The target is the bacterial Holliday junction ATP-dependent DNA helicase RuvB.

Target sequence: MVGATTRAGLLTAPLRDRFGVVQRLELYNQDELATIISRSAEILSVNLDEKGADELSVRSRGTPRIANRLLKRVRDFAEIEGKGIIDLETARTALELFEVDAKGLDEIDRIMLTTIVEKFDGGPVGIDTLAAAIGEERNTIEEVYEPYLIQLGYLARTPRGRVITSGGYRHLGLEPAVLQEQVKLDLE

Starting minibinder sequence: DPLAKQLRKNAKEIKRLVEQVAAKEKEMAAGGGGMSEEDKIILNARMLNTLYKAVMYYREARKEKSKKKKRALIREIYKKMAELRKLLQ

Backbone model:
């Protein structure tokens, strides 16, 4: 998956049919995010070097809101650890502690996907029902988590609700080939 | 042990169903059958979820030491395999 652009070139066909390409113009590329993060660090009086900003931008899901949230969390981590600057190592250590993976997915993203699988049979599930099930506000799901999961092709929004895709199953390690191996090994 | 024999039969059938799910996914991606993209996404999600749960019940049954609980888990495996066969049609 290439980094997010201001264009929606990586959406699956079903998602394009429902929302149109225009709704993806709010996602930012890595360089734009690094600039935004560095400016936010200046406003917050946070010492952030270039490599730290780059690391945060890679994991911010094309979204300035997430980038600023991660910056604040990494700042708090650095202060607790007595570090005077957020460099590459500090950012990576903090992001590992927060369980943000290389695709920028955090614990809430994973809980969202696993909840759809475990409690809602993969979907369709409505937004209010999903929000209640995971304990998050509807707006946070719709504005923070859902757009990036849709962009990655792990989630689809349909008229009947949210549906986890084959990509979502693959990300969770639940695609058919992996499941078959779990059964095959037991036969031997 | 009859339950162990039954679980081996379940495992063989699950392996076969995995192959059929993969084939069905390919067929739907090729655009046949007059099914809408929404219906394809939903059917695919249901097939994958049903297969996933069959495997999870299988793995639980393999670990379960209580014969009563193991039988209950085996019934769930058969239920999911039957559901999956209907979805594949």
């Amino acid at each position: 998956m290439v980094g997010a652009t201001t264009r929606a070139g990586l959406l699956t066909a079903p998602l394009r049919d429902r929302f149109g390409v225009v709704q993806r113009l709010e996602l930012y590329n890595q360089d734009e995010l690094a600039t935004i993060i560095s400016r936010s660090a200046e406003i917050l009086s946070v010492n952030l070097d270039e490599k730290g900003a780059d690391e945060l931008s890679v994991r911010s899901r094309g979204t300035p809101r997430i980038a600023n949230r991660l910056l604040k969390r990494v700042r708090d981590f650095a202060e607790i650890e007595g570090k005077g600057i957020i460099d590459l190592e500090t950012a990576r250590t903090a992001l590992e502690l927060f369980e943000v993976d290389a695709k920028g997915l955090d614990e809430i993203d994973r809980i969202m996907l696993t909840t759809i699988v475990e409690k809602f049979d993969g979907g369709p599930v409505g937004i209010d029902t999903l929000a209640a099930a995971i304990g998050e506000e509807r707006n946070t799901i719709e504005e923070v988590y859902e757009p990036y999961l849709i962009q990655l092709g792990y989630l689809a929004r349909t008229p009947r609700g949210r549906v986890i895709t084959s990509g979502g199953y693959r990300h969770l390690g639940l695609e058919p080939a992996v499941l078959q191996e779990q059964v095959k090994l037991d036969l031997e | 042990d009859p339950l162990a024999k039954q679980l081996r039969k379940n495992a063989k059938e699950i392996k076969r169903l995995v192959e059929q799910v993969a084939a069905k996914e390919k067929e739907m991606a090729a655009g046949g059958g007059g099914m809408s993209e929404e219906d394809k996404i939903i059917l695919n999600a249901r097939m994958l979820n049903t297969l996933y749960k069959a495997v999870m019940y299988y793995r639980e049954a393999r670990k379960e030491k209580s014969k009563k609980k193991k039988r209950a888990l085996i019934r769930e495996i058969y239920k999911k395999m039957a559901e999956l066969r209907k979805l594949l049609q």

All structures and binding effects here are model predictions, and experiments might show something different.

## Design 1: K53V

Lys53, on the binder's second helix, forms a salt bridge with the target's Asp121. With K53V, the predicted affinity of the binder for the target stays about where it was. Valine, short and uncharged, makes no lasting contact with RuvB, which suggests that the salt bridge contributes little. The starting sequence remains the working design, the one on which the next swap is made.

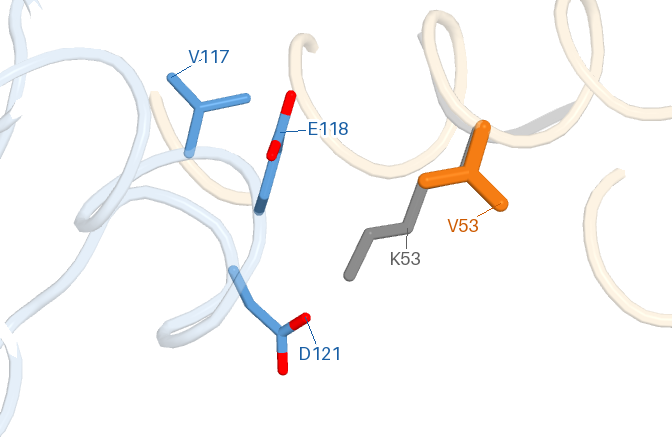
K53V near target Val117, Glu118 and Asp121, with the old side chain in gray, the new one in orange and target residues in blue. The close-ups each come from a single predicted structure, whose polar contacts are dashed; only those that persist from model to model count as bonds in the text.

## Design 2: L48N+N49R

Two neighbors on the second helix change together. Leu48 rests against the target's Ser166, Tyr169 and Pro176, while Asn49 touches target Asp121 and hydrogen-bonds to Tyr169 and the backbone of Val117. The predicted effect of L48N+N49R on binding is strongly unfavorable.

The variant cannot be placed on RuvB with confidence, so its contacts are unknown. Asparagine is probably a poor substitute for leucine's nonpolar surface, and arginine may be too long to reproduce the hydrogen bonds of Asn49. Either swap or both could be responsible, and neither is kept.

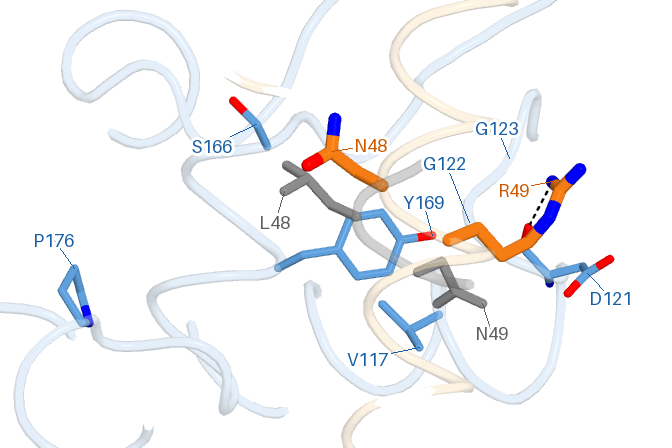
L48N+N49R among target residues including Val117, Asp121, Ser166, Tyr169 and Pro176.

## Design 3: V18Q

Val18, on the binder's first helix, lies against the target's Pro176 and Gln180. When V18Q is compared with the working design for predicted binding, the advantage goes to the working design by a wide margin.

Gln18 still touches Pro176 but loses Gln180. On the second helix, Ile41 parts from target Ala156 and Val163, and Asn44 loses its hydrogen bond to target Ser166. A longer, polar side chain may fit poorly here and disturb the seating of both helices. The swap is dropped.

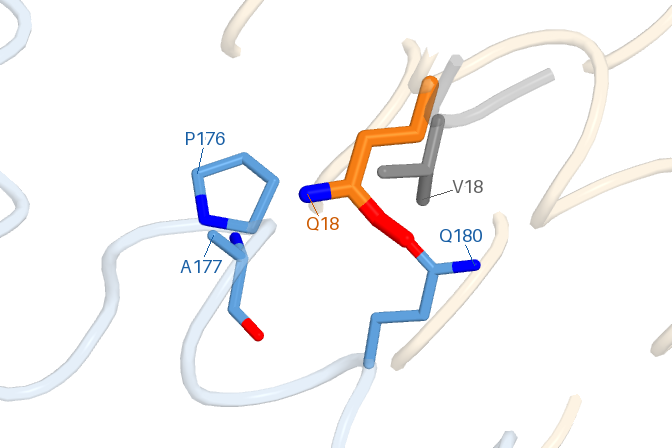
V18Q beside target Pro176, Ala177 and Gln180.

## Design 4: E19D

The binder's Glu19 only grazes the target's Gln180. With E19D, which keeps the charge on a shorter side chain, the computed affinity is essentially unchanged. Asp19 is just as marginal a neighbor of Gln180, and binder Arg59 loses its contact with target Gln182 at no evident cost. A conservative swap at so light a contact probably has little to alter, and Glu19 stays.

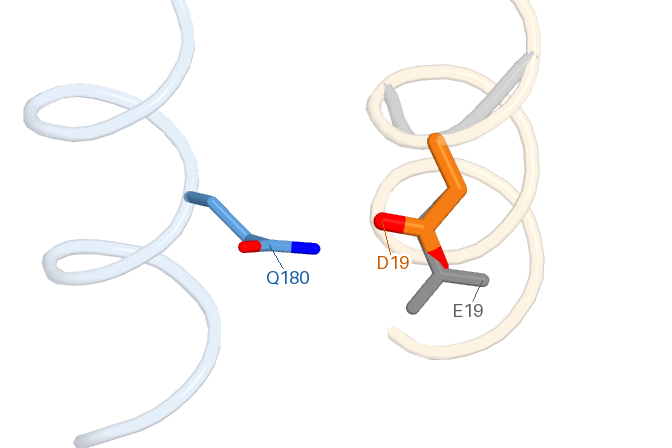
E19D near target Gln180, with the old binder superimposed on the new pose.

## Design 5: M56K

Met56, on the second helix, brushes the target's Leu179 and Gln182. The modelled effect of M56K on binding is favorable.

Lys56 finds a different partner, forming a salt bridge with target Glu118. The likely benefit is that an underused nonpolar side chain gives way to one that complements a nearby charge. The gain comes even though binder Lys12 leaves target Leu187, and binder Glu25 and Asn44 lose their hydrogen bonds to target Ser166. M56K joins the working design.

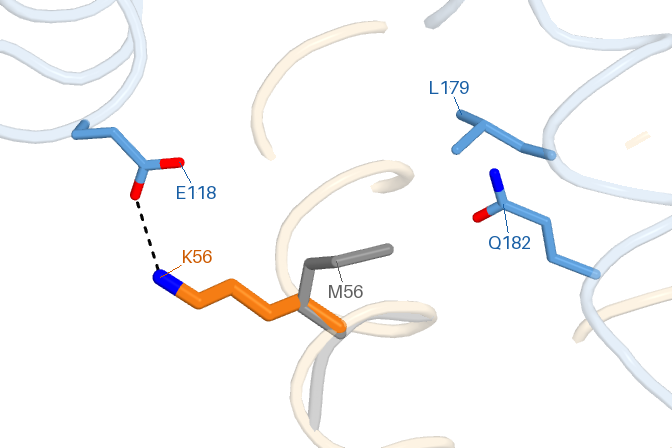
M56K with target Glu118, Leu179 and Gln182.

## Design 6: K15E

Lys15, on the first helix, leans on the target's Gln180 and Val183 and shares a backbone hydrogen bond with Gln180. Set against the working design, the charge reversal K15E produces a tie in predicted binding.

Glu15 keeps the hydrogen bond but now lies against target Lys184. Binder Glu25 and Asn44 regain their bonds to target Ser166, and binder Arg62 pairs with target Asp186. These additions may be offset by the packing lost at Gln180 and Val183, or may simply be worth little. The swap is not carried forward.

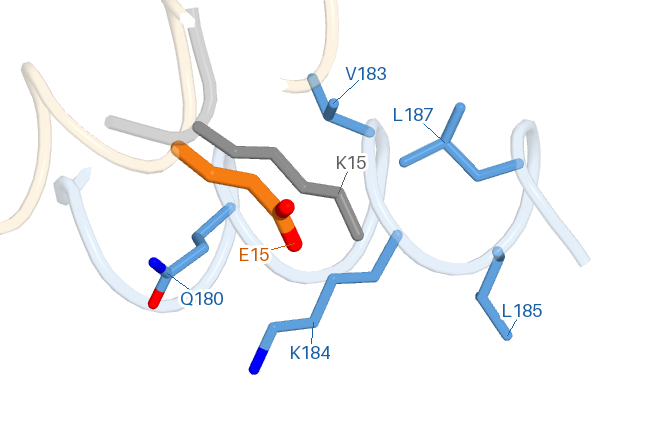
K15E facing target Gln180, Val183, Lys184, Leu185 and Leu187.

## Design 7: R8K

Arg8, early in the first helix, contacts the target's Leu187. With R8K, the expected affinity holds roughly level. Lysine preserves the positive charge but scarcely reaches Leu187, so close packing at this position appears dispensable. The working design keeps Arg8.

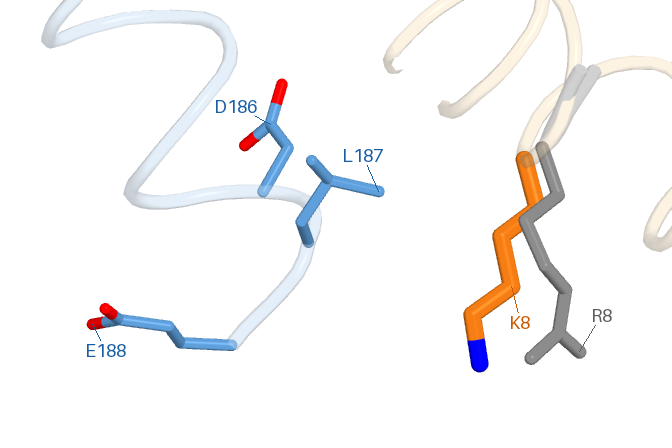
R8K near target Asp186, Leu187 and Glu188.

## Design 8: D39W

In the working design, Asp39 of the second helix makes a salt bridge with Arg160 in a target loop. The predicted effect of D39W on binding is negligible. Tryptophan can stack against arginine, but Trp39 settles on no target residue. As at binder position 53, an ion pair disappears without a clear penalty, perhaps because water competes well for exposed charges. Asp39 is retained.

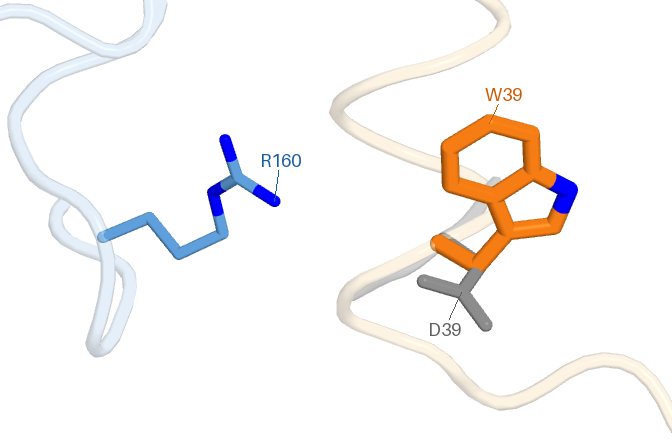
D39W beside target Arg160.

## Design 9: R62Y

Binder Arg62 pairs with the target's Asp186 in the starting complex but has no stable partner in the working design. R62Y and the working design come out even in computed binding. Tyr62 rests against Asp186, and binder Ile14 comes into contact with target Val183. The extra contacts bring no discernible benefit, and the swap is set aside.

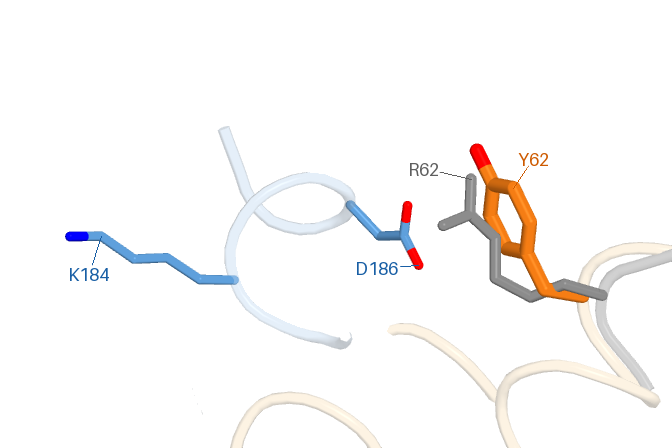
R62Y with target Lys184 and Asp186.

## Design 10: R8S+R62D

This design replaces two binder arginines: Arg8, which touches target Leu187, and Arg62, which holds no lasting contact. With R8S+R62D, the modelled affinity remains much the same. Neither Ser8 nor Asp62 engages the target. Together with R8K and R62Y, this suggests that both positions tolerate considerable changes in size and charge. Neither swap is adopted.

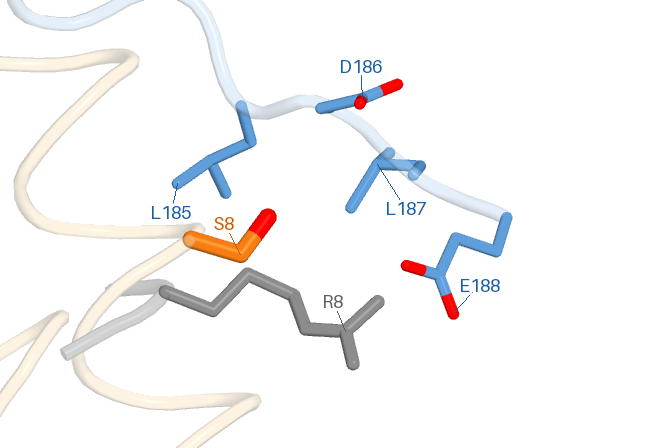
The R8S swap near target Leu185, Asp186, Leu187 and Glu188.

## Design 11: K15I

Binder Lys15 still lies along the target's Gln180 and Val183, with its backbone hydrogen bond to Gln180. K15I puts a branched hydrocarbon in its place, and the effect on binding is predicted to be favorable.

Ile15 preserves all of those contacts and adds target Lys184. Elsewhere, binder Glu25 and Asn44 bond to target Ser166 and binder Arg62 pairs with target Asp186, while binder Ile41 loses target Ala156. The same distant gains accompany K15E without improving it, so the better explanation is probably local. Isoleucine covers Val183 and the neighboring Gln180 and Lys184 at once, whereas lysine and glutamate each cover only part of that patch. K15I is carried forward with M56K.

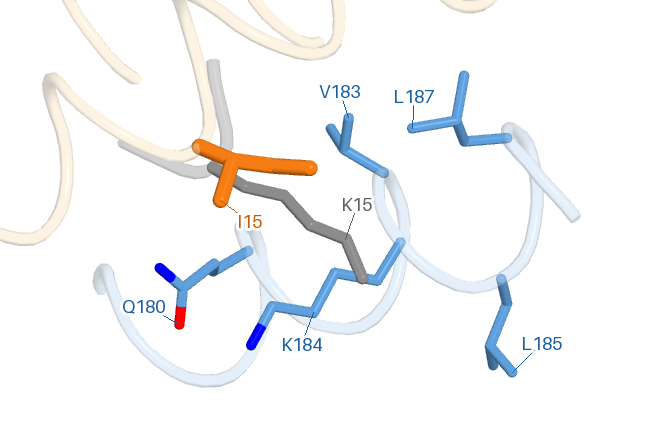
K15I facing target Gln180, Val183, Lys184, Leu185 and Leu187.

## Design 12: V18A+Y78E

Binder Val18 sits against the target's Pro176 and Gln180, whereas Tyr78, on the binder's third helix, has no regular contact with RuvB. Between V18A+Y78E and the working design, the advantage in predicted binding goes to the variant.

Ala18 touches only Gln180, and Glu78 does not engage the target. Binder Ala22 now meets Pro176, binder Glu19 hydrogen-bonds to Gln180, and binder Ile41 recovers target Ala156. A smaller residue at position 18 may let the first helix settle closer, which would also fit the poor result with the larger glutamine. Neither swap is tested alone, however, so the credit cannot be assigned. Both enter the working design.

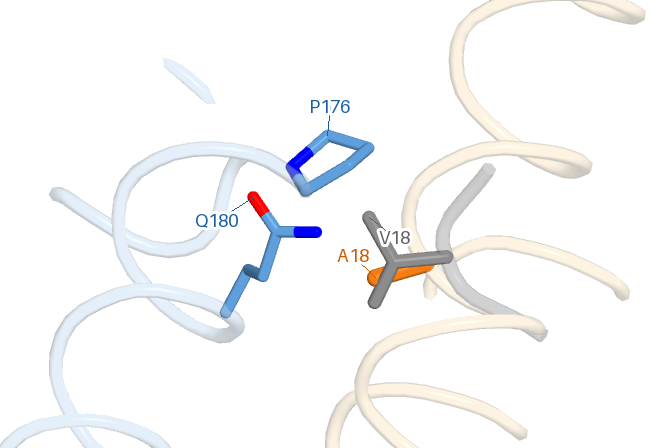
The V18A swap beside target Pro176 and Gln180.

## Design 13: E25L+Y58R

Binder Glu25 hydrogen-bonds to the target's Ser166, and binder Tyr58 lies across target Val183 and Asp186. With E25L+Y58R, the predicted affinity hardly moves.

Leu25 trades the hydrogen bond for contact with target Pro176. Arg58 only skims Val183, Asp186 and Leu187 of the target, and binder Ala11 loses Leu187. A gain at one site could be cancelling a loss at the other, or both swaps could be nearly neutral. The working design is unchanged.

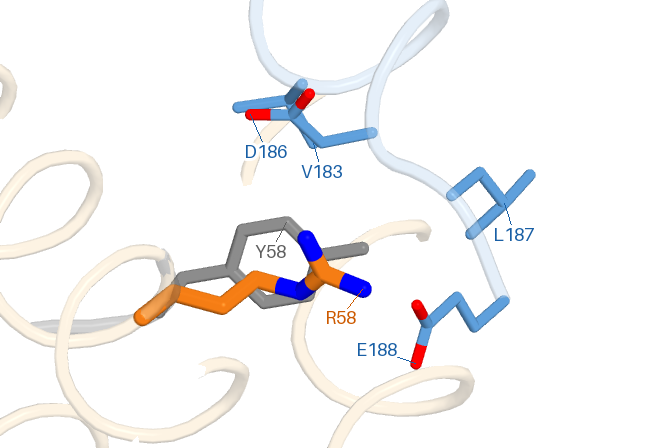
The Y58R swap near target Val183, Asp186, Leu187 and Glu188.

## Design 14: L51F

Leu51, on the second helix, contacts the target's Pro176 and Leu179. The computed effect of L51F on binding is close to nil. Phe51 touches the same two residues, while binder Ala22 loses Pro176. This nonpolar patch seems to accept an aromatic ring without rewarding the extra bulk, and Leu51 stays.

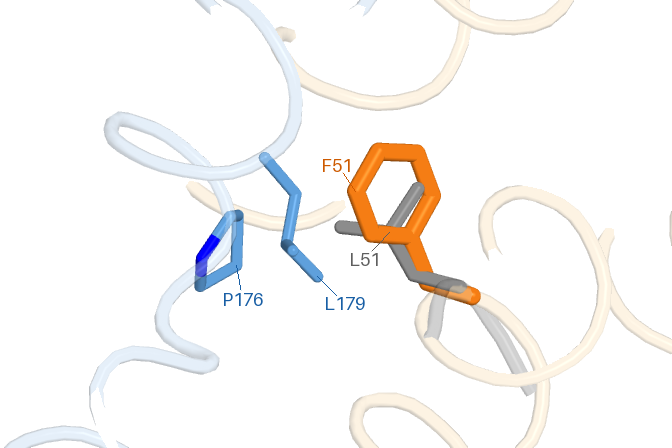
L51F against target Pro176 and Leu179.

## Design 15: I41Y+L51M

Binder Ile41 rests on the target's strand residues Ala156 and Val163, and binder Leu51 on target Pro176 and Leu179. In expected binding, I41Y+L51M ties with the working design.

Tyr41 keeps Ala156 and exchanges Val163 for target Thr165, while Met51 holds only Leu179. Binder Glu38 and Asp39 lose their salt bridges to target Arg160, although Glu38 now packs against it. Binder Ala45 gains target Gly122, and binder Ala22 loses Pro176. The contacts appear to be redistributed with no net benefit, and neither swap is kept.

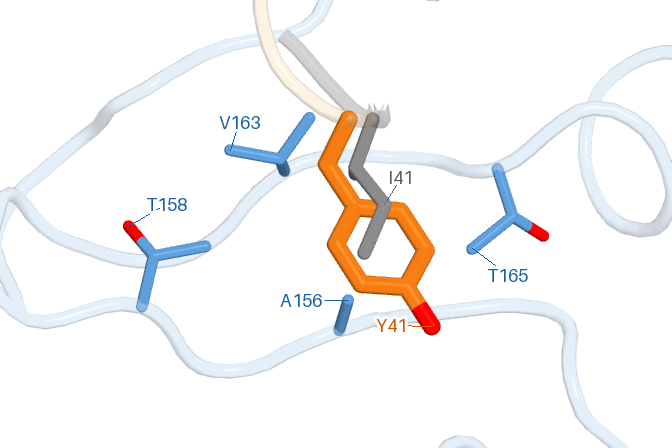
The I41Y swap among target Ala156, Thr158, Val163 and Thr165.

## What the target wants from a binder

The best design of the series carries K15I+V18A+M56K+Y78E. It ranks far above the start in predicted binding, and its interface is modelled with confidence.

Final sequence: DPLAKQLRKNAKEIIRLAEQVAAKEKEMAAGGGGMSEEDKIILNARMLNTLYKAVKYYREARKEKSKKKKRALIREIEKKMAELRKLLQ

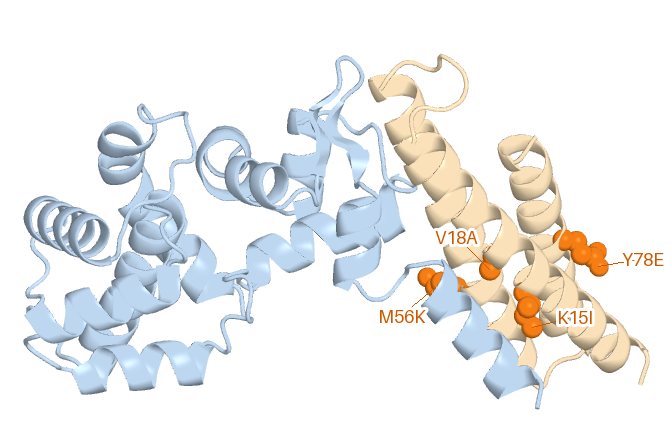
The whole final complex, with the target in pale blue, the binder in pale orange and the side chains that differ from the start as orange spheres.

The predictions favor a binder that lays two helices over the target's nonpolar Pro176, Leu179 and Val183. On the binder's second helix, Leu48, Leu51, Tyr52, Val55 and Tyr58 cover this surface, with hydrogen bonds alongside from Asn49 to target Tyr169 and from Tyr52 to target Glu118. Binder Ile41 and Ile42 extend the packing onto the target's strands and loops. Position 51 accepts each of the nonpolar residues tried, while the roles of Ile42, Tyr52 and Val55 rest on modelled contacts alone.

The predictions also favor a lysine at binder position 56, within reach of target Glu118, and a branched nonpolar residue at position 15, across target Gln180, Val183 and Lys184. Position 18 appears to suit a small side chain, although alanine is tested only together with Glu78. The charged binder residues at positions 8, 39, 53 and 62 can be replaced with little predicted effect, so a modelled salt bridge is not in itself a sign of importance. The changes to avoid, by these predictions, are a longer polar residue at position 18 and the joint replacement of Leu48 and Asn49 with a polar and a bulky charged side chain.